Binding a putative tick lipocalin

A phenylalanine sits on a loop of this target, a putative lipocalin from Rhipicephalus, beside strands bearing leucines, a tyrosine and charged side chains. A 69-residue minibinder meets this surface with two helices and a trailing loop. Every structure and binding verdict here comes from computation, not experiment.

Target: MQEKQIFATLLFAACVARLECKWPLLGRDWDIREFLKTEEPIWTYATSEATQIICKRDTKLLITFQYIVFFRSYYHQKRKLIFRLQGEFDLHRKARMIIKSRDRVFNQTEEVIYMSKNLTCAVMRVTPHFGSYMKKYDLRIRNSTIREPIEAKCLDTFKSRTGKKMYVLYKNKCQYLP

Starting binder: SEKERERKELVKEAEAAERQYFREMRELKAAGASKEEKEALKRKYKQIFNEFLDELDRRFVPPPLRRRQ

Each design edits the running best, initially the starting binder, and is compared with it.

Evaluate Ala14Ser: better binder, worse binder, or equivalent? Prediction: a much worse binder. Ala14, in the binder's first helix, grazes target Thr64, while serine grazes Leu62 instead. Nearby, binder Glu18 loses hydrogen bonds to Thr64 and the Gln66 backbone. A small polar group may unsettle the fit against the target loop.

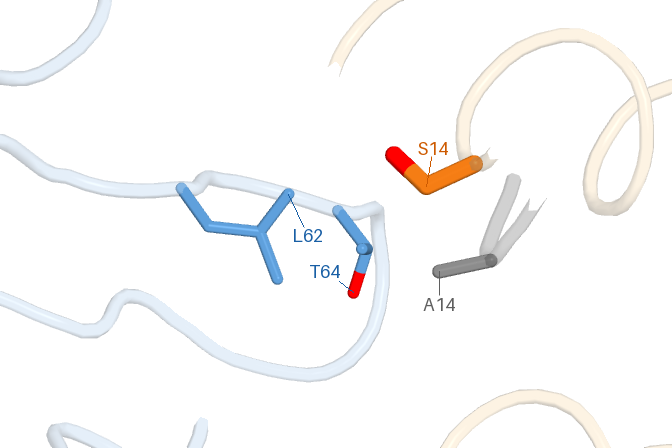
Ala14Ser near target Leu62 and Thr64, with the old side chain gray, the new one orange and target residues blue. The close-ups each come from a single predicted structure, whose polar contacts are dashed; some don't hold up in repeat predictions, and the text doesn't count them.

What happens to modelled affinity when Leu56Trp enters the binder? Prediction: it falls sharply. Leu56, in the second helix, nestles against target Leu61, Leu62 and Val69. Tryptophan yields no reliable bound model, perhaps because it is too bulky for this hydrophobic patch.

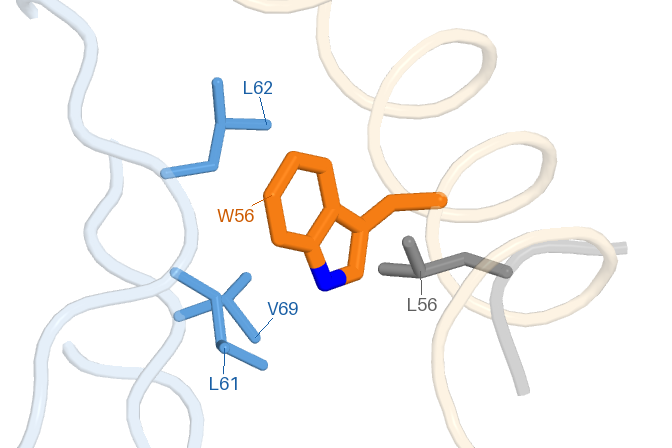
Leu56Trp with target Leu61, Leu62 and Val69.

Would Asp57Gln + Gln69Glu be expected to mature affinity? Prediction: no, it erodes affinity severely. Binder Asp57, in the second helix, forms salt bridges with target Arg84 and Arg102, and the binder's terminal Gln69 rests on target Phe83 and Arg84. The variant cannot be placed with confidence. Losing the aspartate's charge is a plausible cause, though neither edit is tested alone.

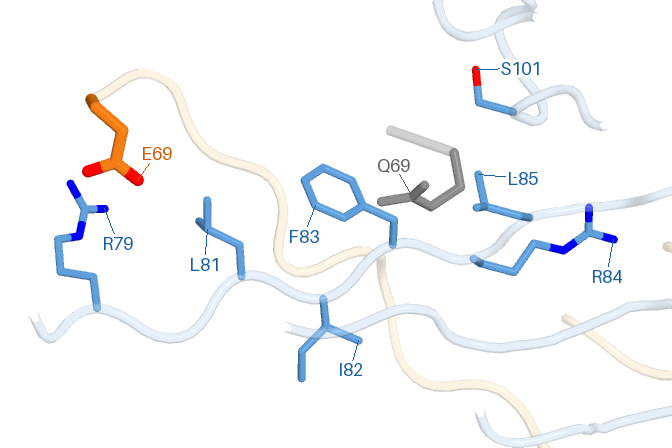
Gln69Glu, laid onto the earlier design's pose, near target Ile82, Phe83 and Arg84.

Evaluate Phe22Tyr: better, worse, or equivalent? Prediction: a far worse binder. Phe22, in the first helix, lies against target Phe65, Gln66 and Leu91. With tyrosine, no dependable pose emerges, suggesting that an added hydroxyl is hard to accommodate here.

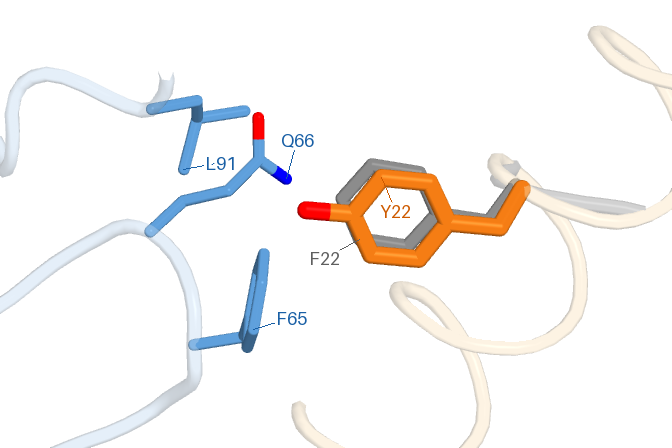
Phe22Tyr, laid onto the earlier design's pose, with target Phe65, Gln66 and Leu91.

What happens to modelled affinity with Val11Glu? Prediction: it rises. Val11, in the first helix, touches only target Leu62. Glutamate keeps that contact and adds a salt bridge to Lys60 and a hydrogen bond to the Ile63 backbone, which seem to outweigh its closeness to the target's acidic Glu39. This design becomes the running best.

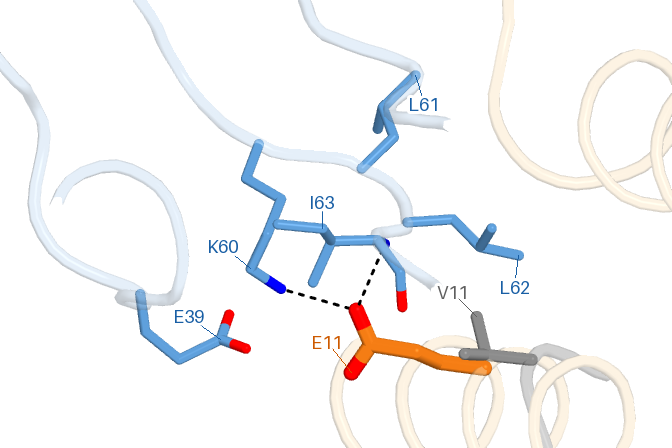
Val11Glu with target Glu39, Lys60, Leu62 and Ile63.

Would Leu56Phe + Leu65Phe be expected to mature affinity? Prediction: no, it erodes affinity. Binder Phe56 still meets target Leu61 and Leu62 but loses Val69. In the binder's trailing loop, Phe65 touches target Phe71 and Ile82, just as leucine does. As with tryptophan, a ring may fit position 56 poorly, but the paired edits leave that uncertain.

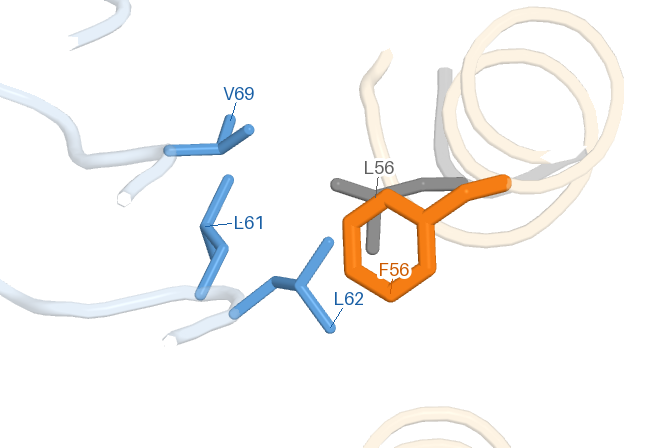
Leu56Phe with target Leu61, Leu62 and Val69.

Evaluate Leu10Phe: better, worse, or equivalent? Prediction: about equivalent. In the first helix, phenylalanine turns a glancing touch on target Leu62 into real packing, while binder Leu56 loses contact with target Leu61. The changes may cancel, and the edit is not kept.

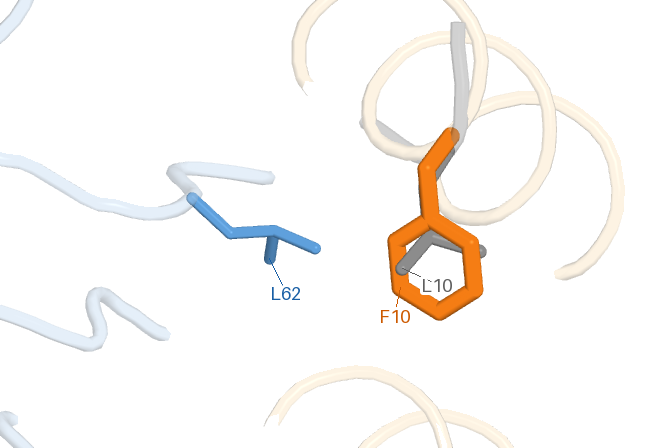
Leu10Phe with target Leu62.

What happens to modelled affinity with Val61Ile + Arg68Trp? Prediction: it falls. Both sit in the binder's trailing loop. Isoleucine keeps valine's contacts with target Phe71 and Arg84 and adds Leu61, while tryptophan reaches Phe83 where arginine has no steady partner. Binder Phe49 replaces Leu53 against target Tyr67. These contacts do not explain the decline.

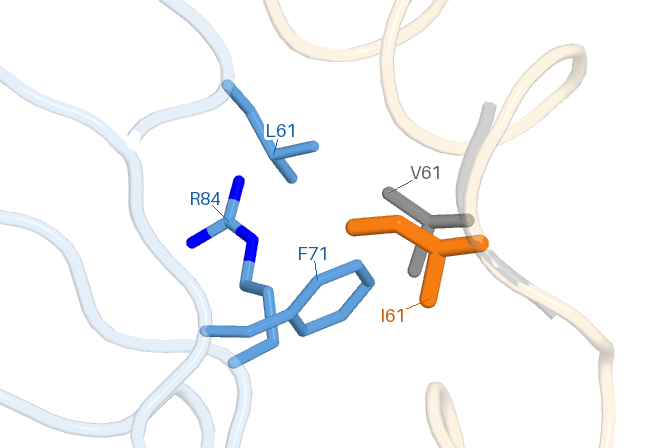
Val61Ile with target Leu61, Phe71 and Arg84.

Would Glu11Asn + Glu18Trp be expected to mature affinity? Prediction: no, it erodes affinity badly. Binder Asn11 keeps the hydrogen bond to target Ile63 but not the Lys60 salt bridge. Further along the first helix, Glu18 hydrogen-bonds to target Thr64, Gln66 and the backbone of Phe65 and Gln66. Tryptophan retains only the Thr64 bond, though it adds packing on Tyr67. Either polar loss could matter.

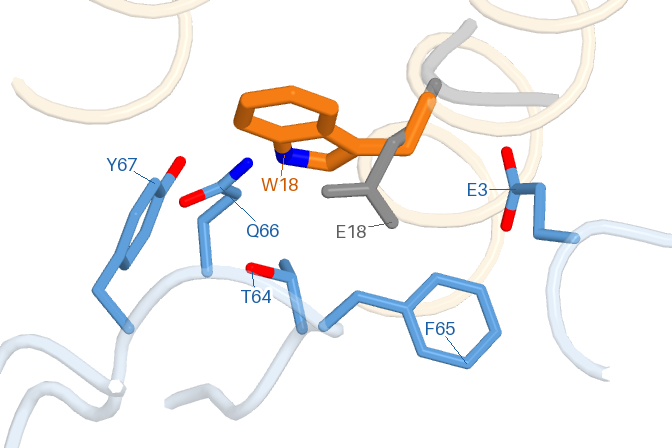
Glu18Trp, with the old binder laid onto the new pose, near target Thr64, Phe65, Gln66 and Tyr67.

Evaluate Glu4Ser: better, worse, or equivalent? Prediction: essentially equivalent. Glu4, near the start of the first helix, sits close to the like-charged target Glu39, and serine makes no lasting contact. Any repulsion there appears minor, and Glu4 stays.

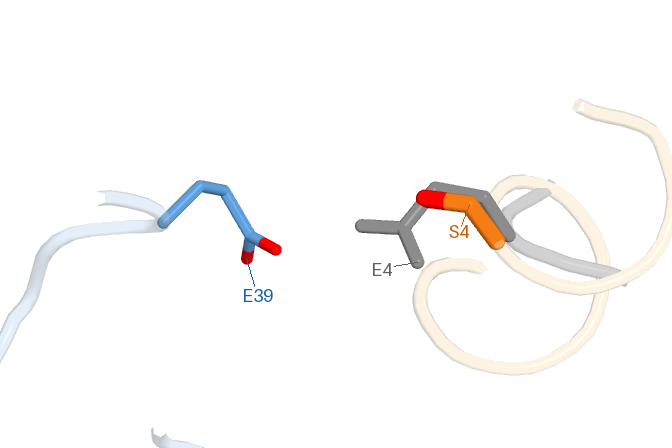
Glu4Ser with target Glu39.

What happens to modelled affinity with Glu15Ile + Glu18Leu? Prediction: it drops steeply. Binder Glu15 leans on target Thr64, one helical turn from Glu18 and its hydrogen bonds. The variant has no trustworthy pose. Neither hydrocarbon side chain can accept hydrogen bonds from the target loop, a likely handicap.

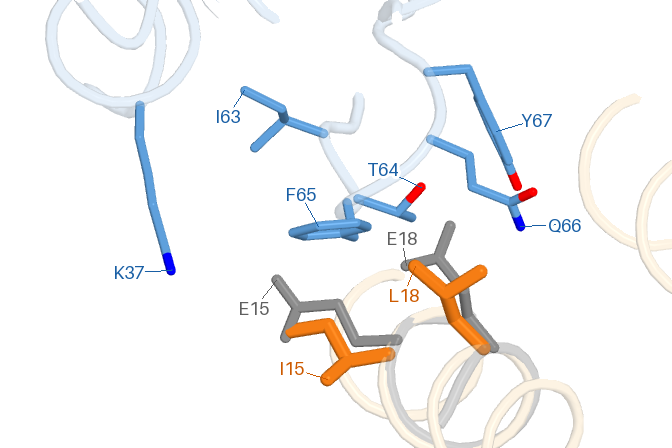
Glu15Ile + Glu18Leu, laid onto the earlier design's pose, near target Thr64, Phe65 and Gln66.

Would Glu18Ile + Arg67Lys be expected to mature affinity? Prediction: no, it erodes affinity heavily. Binder Ile18 covers target Thr64 through Tyr67 but makes none of glutamate's hydrogen bonds. In the trailing loop, lysine only brushes target Arg102, where arginine has no regular contact. Position 18 is the likelier cause, and new packing elsewhere does not compensate.

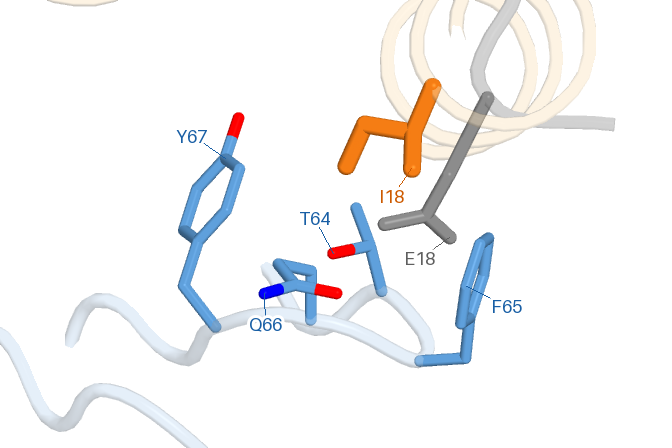
Glu18Ile with target Thr64, Phe65, Gln66 and Tyr67.

Evaluate Arg68Gln: better, worse, or equivalent? Prediction: roughly equivalent. Binder Arg68 has no steady partner, and glutamine merely skims target Ile82, Phe83, Ser101 and Arg102. This loop position seems peripheral, and the running best is unchanged.

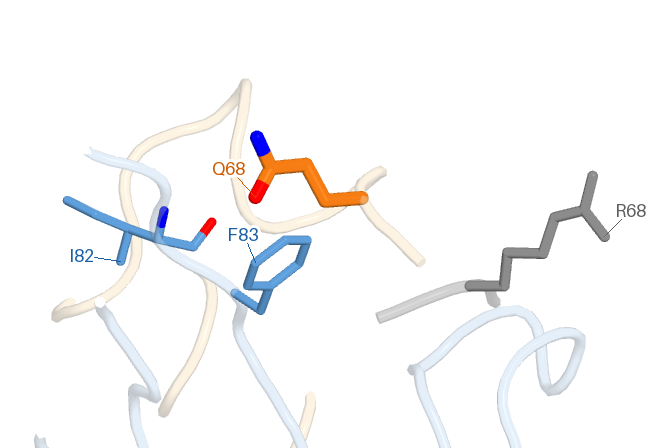
Arg68Gln, with the old binder laid onto the new pose, near target Ile82 and Phe83.

What happens to modelled affinity with Asp57Pro? Prediction: it plunges. In the running best, binder Asp57 pairs with target Arg84. Proline removes the charge and may also distort the second helix, and no convincing complex is found.

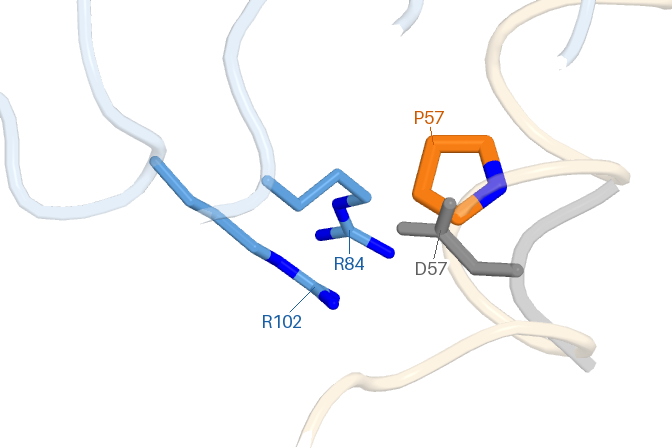
Asp57Pro with target Arg84 and Arg102.

Would Ala14Met + Leu65Phe be expected to mature affinity? Prediction: yes, it matures affinity. Binder Ala14 only just reaches target Leu62, Thr64 and Tyr67, whereas the long, flexible methionine settles against them. Binder Phe65 keeps target Ile82 but loses Phe71. Elsewhere, binder Lys8 gains a salt bridge to target Glu39, Glu11 loses its bridge to target Lys60, and binder Glu15 and Arg19 close on the target's Phe65. Methionine filling a gap is a plausible explanation, but it is not tested alone. Both edits join the running best.

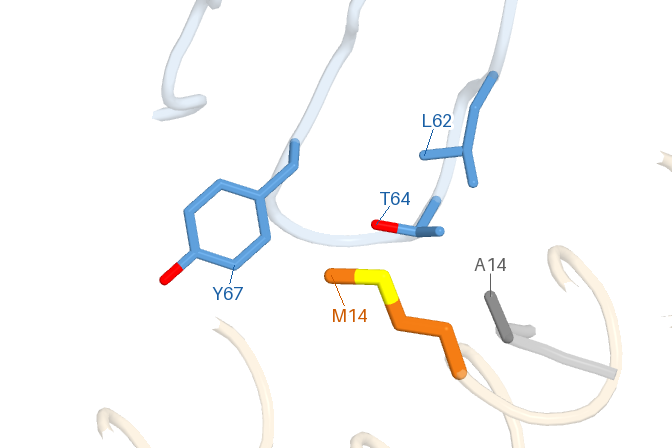
Ala14Met with target Leu62, Thr64 and Tyr67.

Evaluate Lys46Leu: better, worse, or equivalent? Prediction: a much worse binder. Lys46, in the second helix, lightly touches target Tyr67 and Glu88, and leucine leaves the pose unresolved. Attraction to Glu88 might contribute, but such faint contacts hardly explain so large a loss.

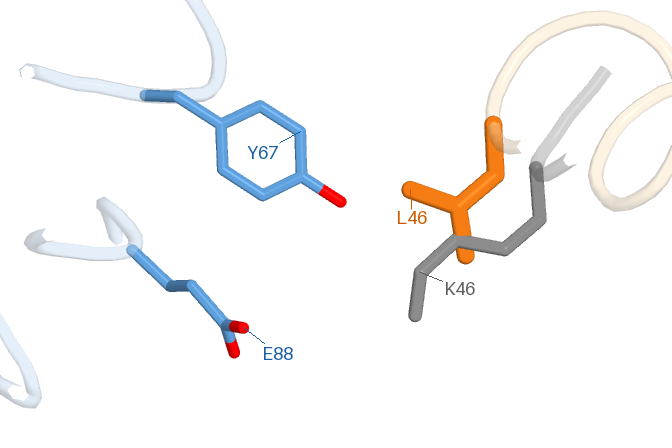
Lys46Leu with target Tyr67 and Glu88.

What happens to modelled affinity with Glu18Phe + Phe49Leu? Prediction: it falls a long way. Binder Phe18 lies against target Phe65, Gln66 and Tyr67 without glutamate's hydrogen bonds. In the second helix, Leu49 preserves the contact that phenylalanine makes with Tyr67. The missing bonds are again the likelier cause, though the smaller leucine may also cost something.

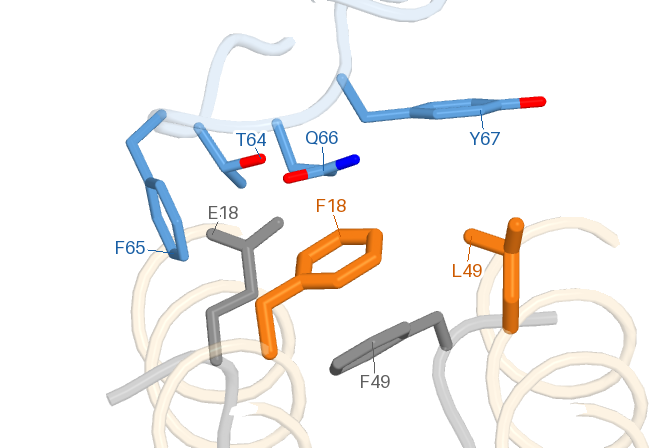
Glu18Phe + Phe49Leu with target Thr64, Phe65, Gln66 and Tyr67.

Would Phe49Tyr be expected to mature affinity? Prediction: no, it erodes affinity. Tyrosine keeps the packing on target Tyr67 and adds a hydrogen bond to Gln66. However, binder Leu53 and Leu56 lose target Tyr67 and Leu61 respectively, and binder Lys8 loses its salt bridge. The new bond may come at the price of a shifted fit.

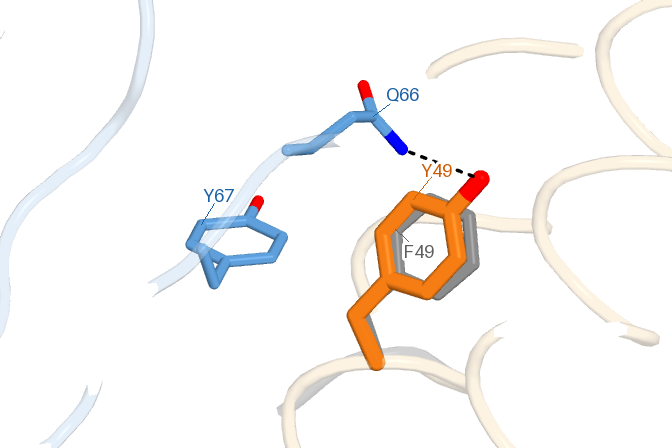
Phe49Tyr with target Gln66 and Tyr67.

The best design overall carries Val11Glu + Ala14Met + Leu65Phe. It has a confidently modelled interface and is predicted to bind far better than the starting binder.

Final binder: SEKERERKELEKEMEAAERQYFREMRELKAAGASKEEKEALKRKYKQIFNEFLDELDRRFVPPPFRRRQ

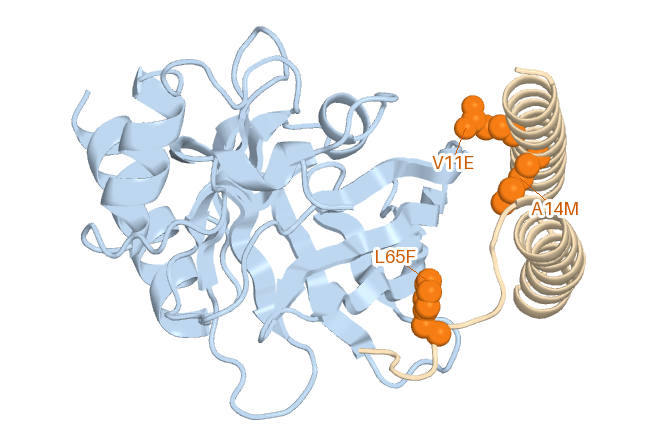
The final complex, with the target pale blue, the binder pale orange and side chains that differ from the start as orange spheres.

What does this target want from a binder? The predictions favor hydrophobic packing framed by well-placed polar contacts. On the first helix, that means glutamate at 11 reaching the target's Ile63 backbone, methionine at 14 (gained alongside phenylalanine at 65) against target Leu62, Thr64 and Tyr67, and phenylalanine at 22 against target Phe65. They also favor glutamate at 18 hydrogen-bonding to the target loop: every design replacing it fares far worse, although each carries another edit.

On the second helix, the predictions favor keeping lysine at 46, phenylalanine at 49 on target Tyr67, leucine at 56 on target Leu61, Leu62 and Val69, and aspartate at 57 facing target Arg84 and Arg102. Binder positions 4, 10 and 68 tolerate the single edits tried. The predictions discourage added hydroxyls at 14, 22 and 49, aromatic bulk at 56, proline at 57, and trading the hydrogen bonds at 18 for hydrophobic surface.